# Tuning a minibinder against a phage tail tube protein domain

The target is a protein from Pseudomonadota that contains a lambda phage tail tube protein N-terminal domain. Its binding site combines a helix with nearby loops and strands.

The target sequence, possibly a single domain: MPSAVETVAGTKIGISAAAPATFDAAGYTALTFSNIGEITDGGSHGRTYAEVTHKPIGNRSTQKFKGSFDEGTKTIQLAISPADPGQVLLKTALASDAPFSFQVMYQGGDIDYFQARVLSFSKSAPNVDSIRAATVQLSLTTSSTGVGIVEKLAT

The starting design, a helical minibinder of 85 residues: SELNELLGIAQAIHDVMKEAIMQELAKAAGKSKFAERRARREARRMIGVLAETYSDIIAESNLNEKDRQELMRFMQERLDELKGL

Backbone model:
């Protein structure tokens, strides 16, 4: 099926303090997510593998392998809205050592789910013409069985 | 009215925070005393986040004194409820 190029308009990010019963689309779909309002840049997420090299003494070759993976970090920019329940949950997650559940819903109906810890909620200094804004850093993690980002494709 | 809208917001934020606290406490239920104490420490930190949020909402409101006091009482009742979990 050919995929259409989508704009970032209409992308929504939700947060839940609950962990899914199973780390798959069904488990995440059963959760209730609070939308994070006023997002101006949703950032990016995706798996990266480390490179492991081996240089045998017996020849001049360099052999390269894939090592462990890391789901990475996701940096969100938003306009501060203290009354927004999703932003309250972001600050709650910052105060917690536990990962929270996240939902990224794209305009076409595709959804990415993951576990992440909120590492920072950094408020920017205002100027006369700026909106009060914050940069929020998410550290994506895996389940105890190594499940990272879970995709649910639109039907 | 601004008061009615802010009461609704305060309730919505309370409900979201209550669920987060209940999830934290449930993770520790029936485990060690250390796990239960840790969960309650986390719950207190979450209540702190709510209290700061409520303070920000009040500071940014344009309510008269009578309505401000009503909102503050409403918010305090919600904070007290969470402290009793």
């Amino acid at each position: 099926m050919p995929s259409a190029v989508e704009t970032v308009a209409g992308t929504k990010i939700g947060i839940s303090a609950a962990a899914p019963a199973t780390f798959d689309a069904a488990g995440y779909t059963a959760l209730t997510f609070s939308n994070i309002g006023e997002i101006t840049d949703g950032g990016s997420h995706g798996r990266t593998y480390a490179e492991v090299t081996h240089k045998p003494i017996g020849n001049r070759s360099t052999q390269k392998f894939k090592g462990s993976f890391d789901e990475g970090t996701k940096t969100i920019q938003l306009a501060i809205s203290p009354a927004d329940p999703g932003q309250v949950l972001l600050k709650t997650a910052l105060a917690s050592d536990a990962p929270f559940s996240f939902q990224v819903m794209y305009q076409g109906g595709d959804i990415d789910y993951f576990q992440a810890r909120v590492l920072s909620f950094s408020k920017s200094a205002p100027n006369v013409d700026s909106i009060r804004a914050a940069t929020v850093q998410l550290s994506l993690t895996t389940s105890s069985t190594g499940v990272g980002i879970v995709e649910k494709l639109a039907t | 009215s601004e008061l009615n809208e802010l009461l609704g917001i305060a309730q919505a934020i309370h409900d979201v925070m209550k669920e987060a606290i209940m999830q934290e406490l449930a993770k520790a239920a029936g485990k060690s005393k250390f796990a239960e104490r840790r969960a309650r420490r986390e719950a207190r930190r979450m209540i702190g986040v709510l209290a700061e949020t409520y303070s920000d909402i009040i500071a940014e409101s344009n309510l008269n004194e009578k309505d401000r006091q009503e909102l503050m009482r409403f918010m305090q009742e919600r904070l007290d409820e969470l402290k009793g979990l």

The target's helix presents Pro85, Val88, Leu89, Lys91, Thr92 and Ala95. Around it lie the nonpolar Ala17, Ala18, Pro82 and Ala83, and the charged Asp97, Lys123 and Arg132.

All structures and binding outcomes here are computed predictions, not laboratory measurements. Each variant is built on, and compared with, the current lead: the best design so far.

## 1. What does alanine 20 to glutamate do?

Result: A predicted loss. Ala20, in the binder's first helix, grazes target Ala17, Leu89 and Thr92. The variant cannot be placed reliably, perhaps because a longer, charged side chain suits this mostly nonpolar spot poorly.

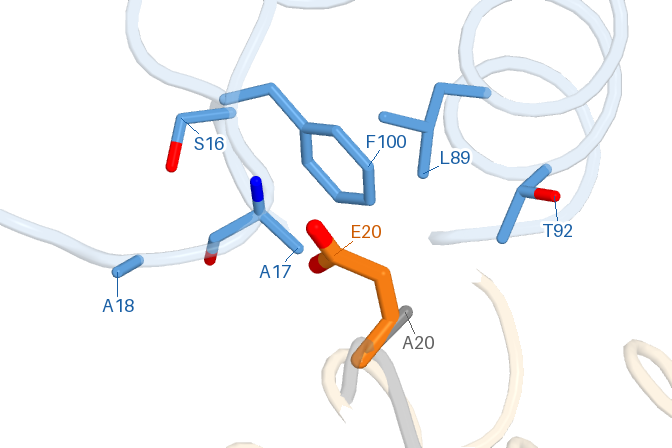
Alanine 20 (gray) to glutamate (orange), overlaid on the earlier pose, with target residues including Ala17, Leu89 and Thr92 in blue. These views use one predicted model apiece and draw its polar contacts as dashes; some don't hold up in repeat predictions, and the text doesn't count them.

## 2. How does threonine 53 to tyrosine fare?

Result: The calculation strongly disfavors it. Thr53, in the binder's second helix, lightly touches target Pro82 and Val88. With tyrosine, no dependable complex emerges, suggesting that its ring is hard to accommodate.

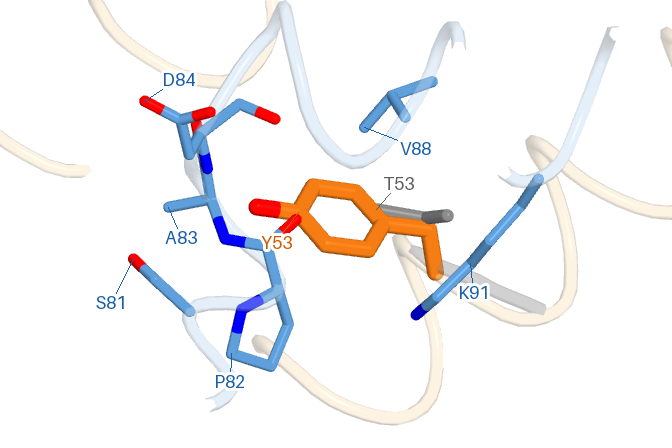
Threonine 53 to tyrosine, overlaid on the earlier pose near target Pro82, Val88 and Lys91.

## 3. What about glycine 84 to asparagine?

Result: Predicted binding is essentially unchanged, and the start remains the current lead. Neither residue at this third-helix position keeps in contact with the target.

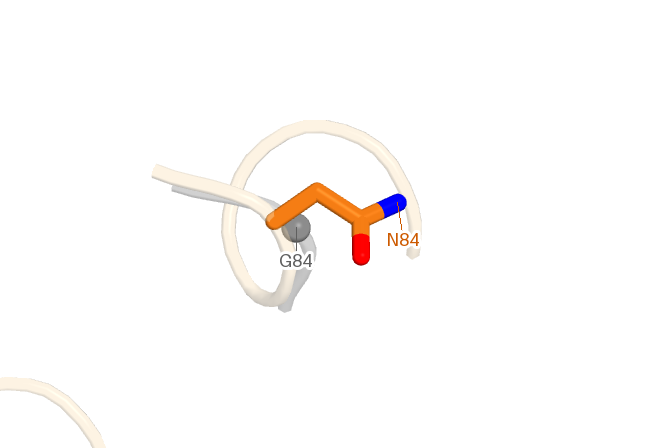
Glycine 84 to asparagine, with no target residue close enough to draw.

## 4. What comes of arginine 45 to phenylalanine with isoleucine 57 to tyrosine?

Result: A large predicted loss. In the binder's second helix, Arg45 rests on target Ala95 and hydrogen-bonds to its backbone, while Ile57 meets target Ala83. The variant's placement is uncertain. Phenylalanine cannot supply that hydrogen bond and tyrosine adds bulk, so either swap could be responsible.

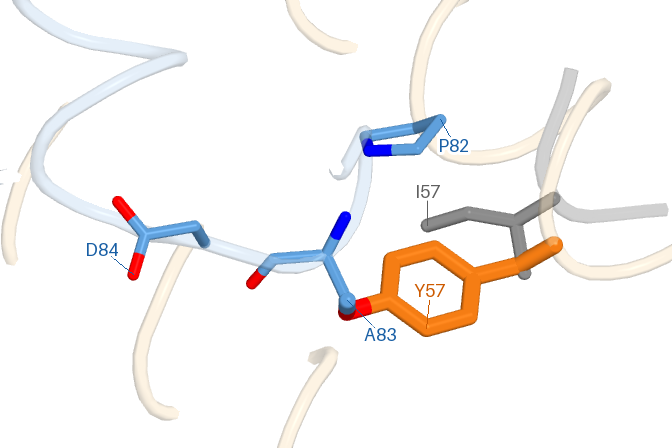
Isoleucine 57 to tyrosine, beside target Pro82, Ala83 and Asp84.

## 5. And isoleucine 57 to proline?

Result: This swap is predicted to diminish binding sharply. Isoleucine lies against target Ala83, whereas the proline variant has no trustworthy bound arrangement. Proline lacks the backbone hydrogen that a helix relies on, so it may distort the second helix.

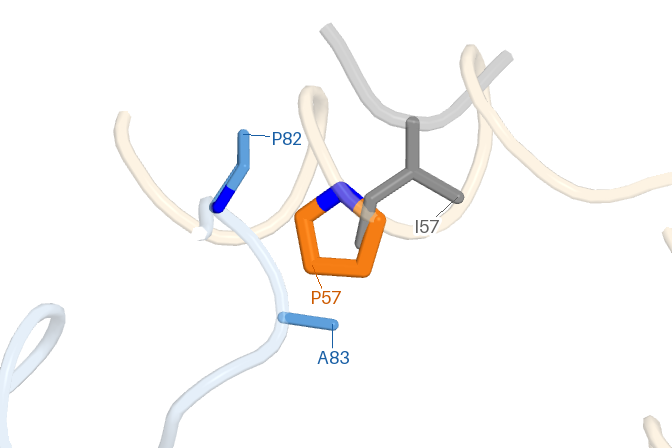
Isoleucine 57 to proline, beside target Pro82 and Ala83.

## 6. What do glutamine 23 to isoleucine and glutamate 42 to arginine do?

Result: The pair is predicted to boost binding, and both swaps enter the current lead. In the first helix, Gln23 touches target Ala18, while Ile23 covers Ala17 too. In the second, Glu42 holds a negative charge near target Asp97, and Arg42 turns that likely repulsion into a salt bridge while still touching target Ser96.

Elsewhere, binder Glu24 gains a hydrogen bond to target Ser96, binder Met46 settles against that serine, and binder Glu52 forms a salt bridge with target Lys123. The two swaps' contributions cannot be separated.

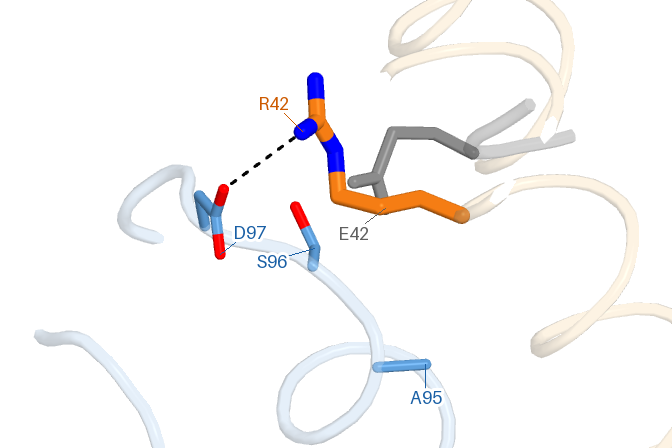
Glutamate 42 to arginine, with target Ala95, Ser96 and Asp97.

## 7. How does glutamate 60 to valine compare?

Result: The variant is predicted to bind more weakly. Glu60, in the binder's second helix, only brushes target Pro82 and Arg132 in the current lead, and valine makes no lasting contact. Glu60 forms a salt bridge with Arg132 in the starting design, so lost charge attraction is a plausible cause.

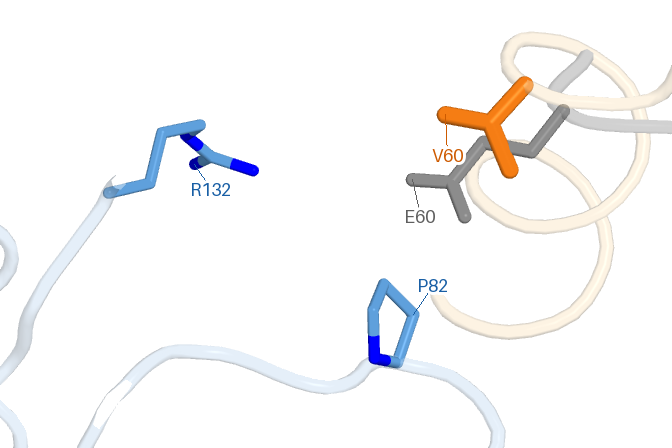
Glutamate 60 to valine, near target Pro82 and Arg132.

## 8. What happens with methionine 46 to threonine?

Result: It is heavily disfavored by the calculation. From the second helix, Met46 spans target Thr92 and Ser96, but threonine reaches only Thr92. Binder Glu24 also loses its hydrogen bond, and binder Arg42 its packing against target Ser96 and Asp97. Methionine's length may help seat this whole region.

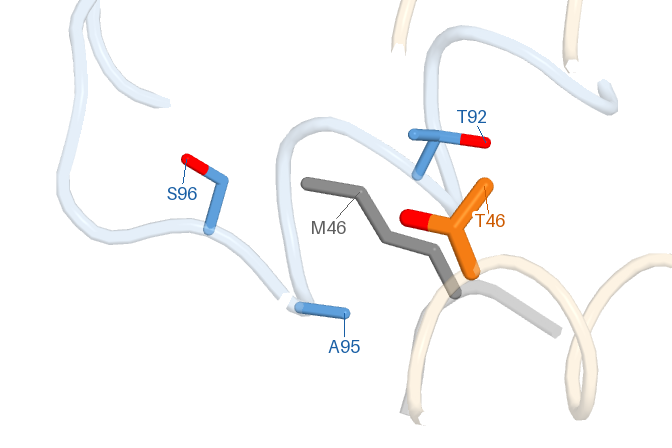
Methionine 46 to threonine, facing target Thr92, Ala95 and Ser96.

## 9. What about threonine 53 to serine?

Result: A predicted gain, so serine joins the current lead. Threonine presses on target Val88, while serine, one methyl group smaller, just skims Pro82, Val88 and Lys91. Binder Ile13 also loses its contact with target Ala83. Added packing does not explain the gain, though relief of crowding might.

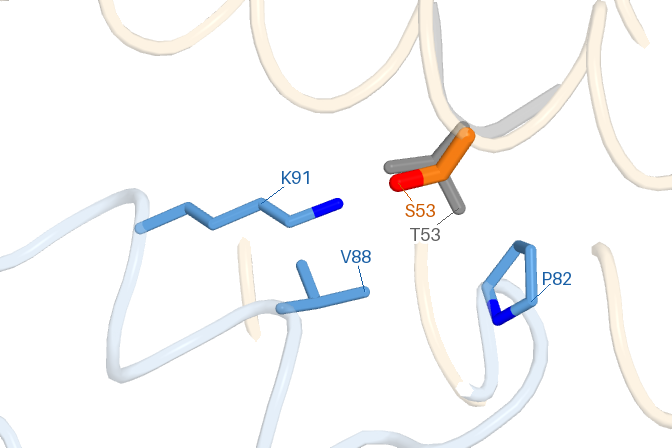
Threonine 53 to serine, among target Pro82, Val88 and Lys91.

## 10. How does isoleucine 23 to valine fare?

Result: The swap is predicted to diminish binding. Isoleucine sits against target Ala17 and Ala18, which the shorter valine scarcely reaches. Binder Ile13 regains target Ala83, but that apparently fails to offset the lost nonpolar packing.

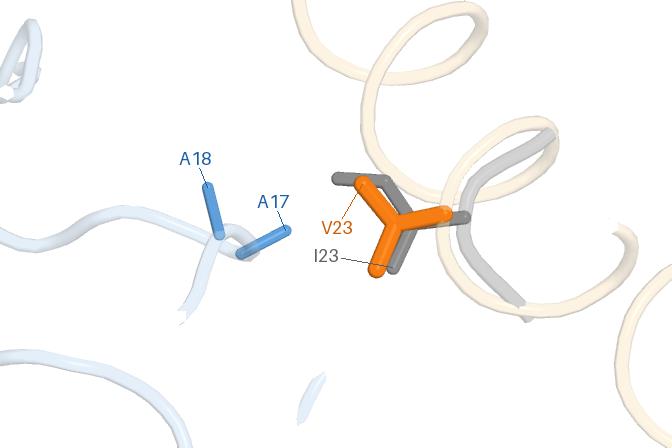
Isoleucine 23 to valine, beside target Ala17 and Ala18.

## 11. What does isoleucine 13 to tryptophan do?

Result: This variant is predicted to bind far more weakly. Ile13, in the binder's first helix, nestles against target Pro85 and Val88. Tryptophan leaves the binding geometry unresolved, probably because its double ring is too large here.

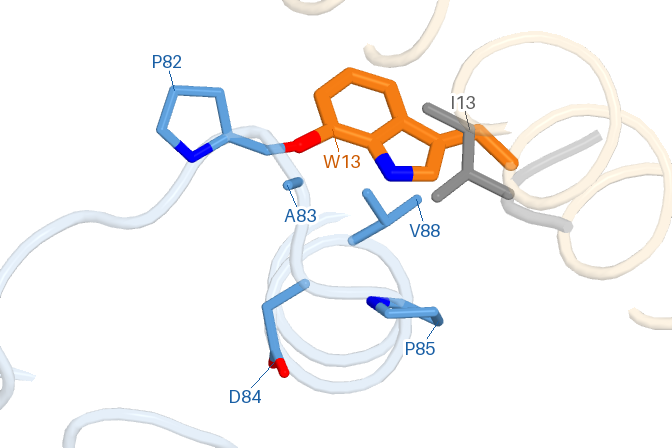
Isoleucine 13 to tryptophan, near target Ala83, Pro85 and Val88.

## 12. What comes of isoleucine 9 to valine with glutamate 60 to phenylalanine?

Result: The calculation disfavors the pair. In the first helix, Val9 keeps isoleucine's contact with target Ala83. Binder Glu60 has a salt bridge to target Arg132 in the current lead, and phenylalanine offers no stable contact in exchange. That echoes variant 7, although the swap at position 9 may contribute.

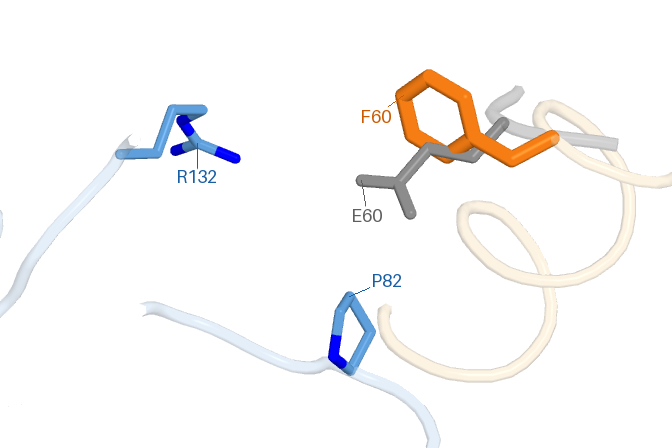
Glutamate 60 to phenylalanine, near target Pro82 and Arg132.

## 13. And methionine 17 to valine?

Result: A large predicted gain, and valine is carried into the current lead. Met17, in the binder's first helix, leans on target Thr92, whereas valine only grazes Val88 and Thr92. Binder Arg45 also loses its hydrogen bond to target Ala95. These contacts do not account for the gain; possibly a compact side chain lets the helices settle more comfortably.

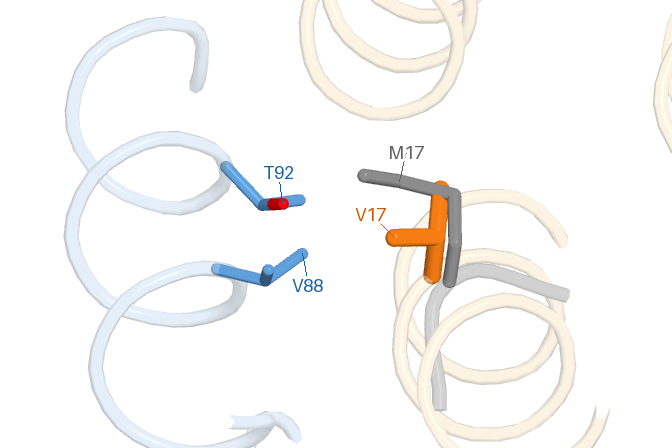
Methionine 17 to valine, facing target Val88 and Thr92.

## 14. What do alanine 12 to isoleucine and methionine 46 to tryptophan do?

Result: Together they are predicted to diminish binding greatly. In the first helix, Ile12 packs against target Pro85, which alanine hardly reaches. Binder Trp46 keeps methionine's contacts with target Thr92 and Ser96 and hydrogen-bonds to the Thr92 backbone, but gives up Ala95.

Binder Ile57 and Glu60 pick up target Pro82, while binder Glu24 and Arg42 let go of target Ser96. The resemblance to variant 8 points toward position 46 without isolating it.

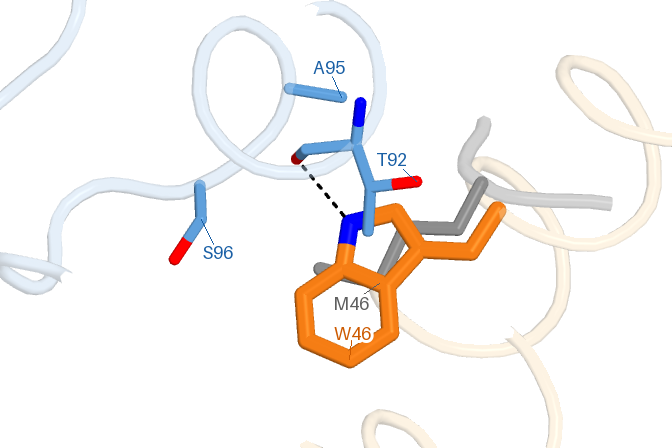
Methionine 46 to tryptophan, with target Thr92, Ala95 and Ser96.

## 15. How does serine 53 to tryptophan compare?

Result: A predicted loss. Serine skims target Pro82 and Val88. Tryptophan packs against both, reaches target Lys91 and Phe121, and hydrogen-bonds to the Pro82 backbone. New salt bridges link binder Glu52 and Asp56 to target Lys91 and Arg132, respectively.

However, binder Ile57 shifts from target Ala83 to Pro82, and binder Arg42 loses target Ser96. The extra contacts may come at the price of a poorer overall fit.

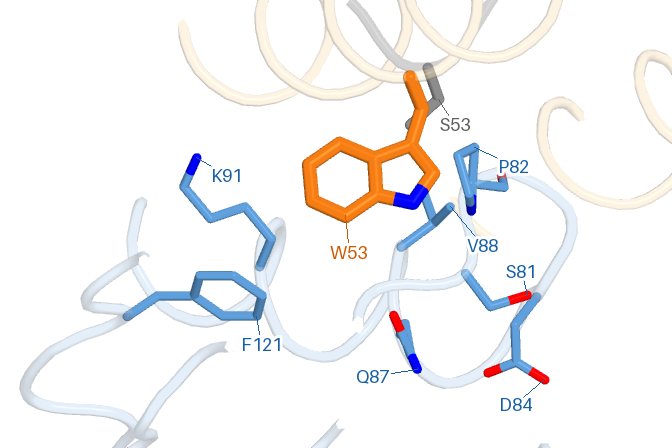
Serine 53 to tryptophan, among target Pro82, Val88, Lys91 and Phe121.

## 16. What does glycine 84 to asparagine do in this background?

Result: The calculation again shows no real preference, so glycine stays. Neither residue engages the target in a sustained way.

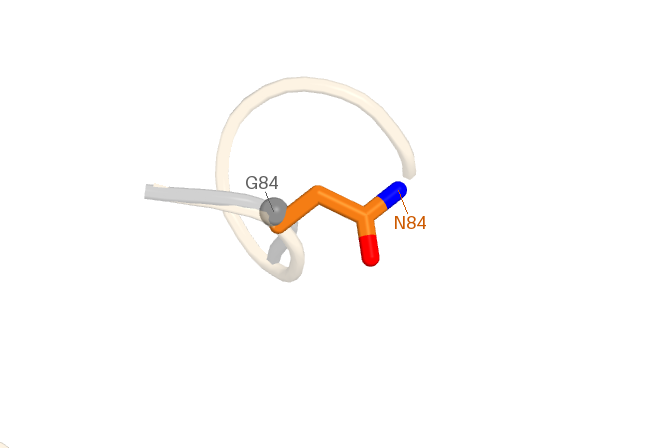
Glycine 84 to asparagine, with no target residue near enough to show.

## 17. What about isoleucine 9 to methionine with glutamate 24 to threonine?

Result: Predicted binding holds about level, and neither swap is kept. Methionine preserves isoleucine's contact with target Ala83, which binder Ile13 now touches too. Threonine, also in the first helix, drops glutamate's hydrogen bond to target Ser96, and binder Arg42 slips off that serine. The changes may be minor, or they may cancel.

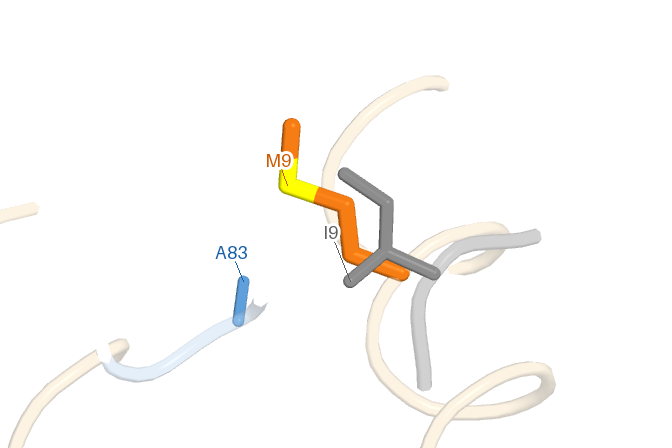
Isoleucine 9 to methionine, beside target Ala83.

## What this target wants from a binder

The best design overall is variant 13, predicted to bind far more tightly than the start. It carries methionine 17 to valine, glutamine 23 to isoleucine, glutamate 42 to arginine and threonine 53 to serine.

Its sequence: SELNELLGIAQAIHDVVKEAIMIELAKAAGKSKFAERRARRRARRMIGVLAESYSDIIAESNLNEKDRQELMRFMQERLDELKGL

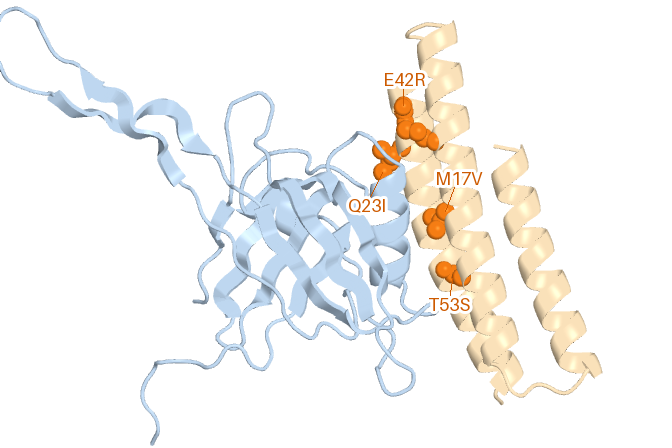
The final complex, with the target pale blue, the binder pale orange and side chains that differ from the start as orange spheres.

The predictions favor a nonpolar face built from the binder's first two helices. Binder Ile9, Ile13, Val16 and Ile57 cover target Ala83, Pro85, Val88 and Leu89, and binder Val49 meets target Lys91. Reach appears to matter at binder Ile23, over target Ala17 and Ala18, and at the flexible Met46, across target Thr92, Ala95 and Ser96. Compact residues are preferred at binder positions 17 and 53, namely valine and serine.

Around that face, the favored design pairs opposite charges: binder Arg42 with target Asp97, and binder Glu52 with target Lys123. The predictions also favor keeping binder Glu60 near target Arg132.

They disfavor glutamate at binder position 20, proline at 57, shorter side chains at 23 or 46, and large aromatic rings at 13, 53 and possibly 46. On this modelled surface, a side chain's fit seems to matter more than how much it touches.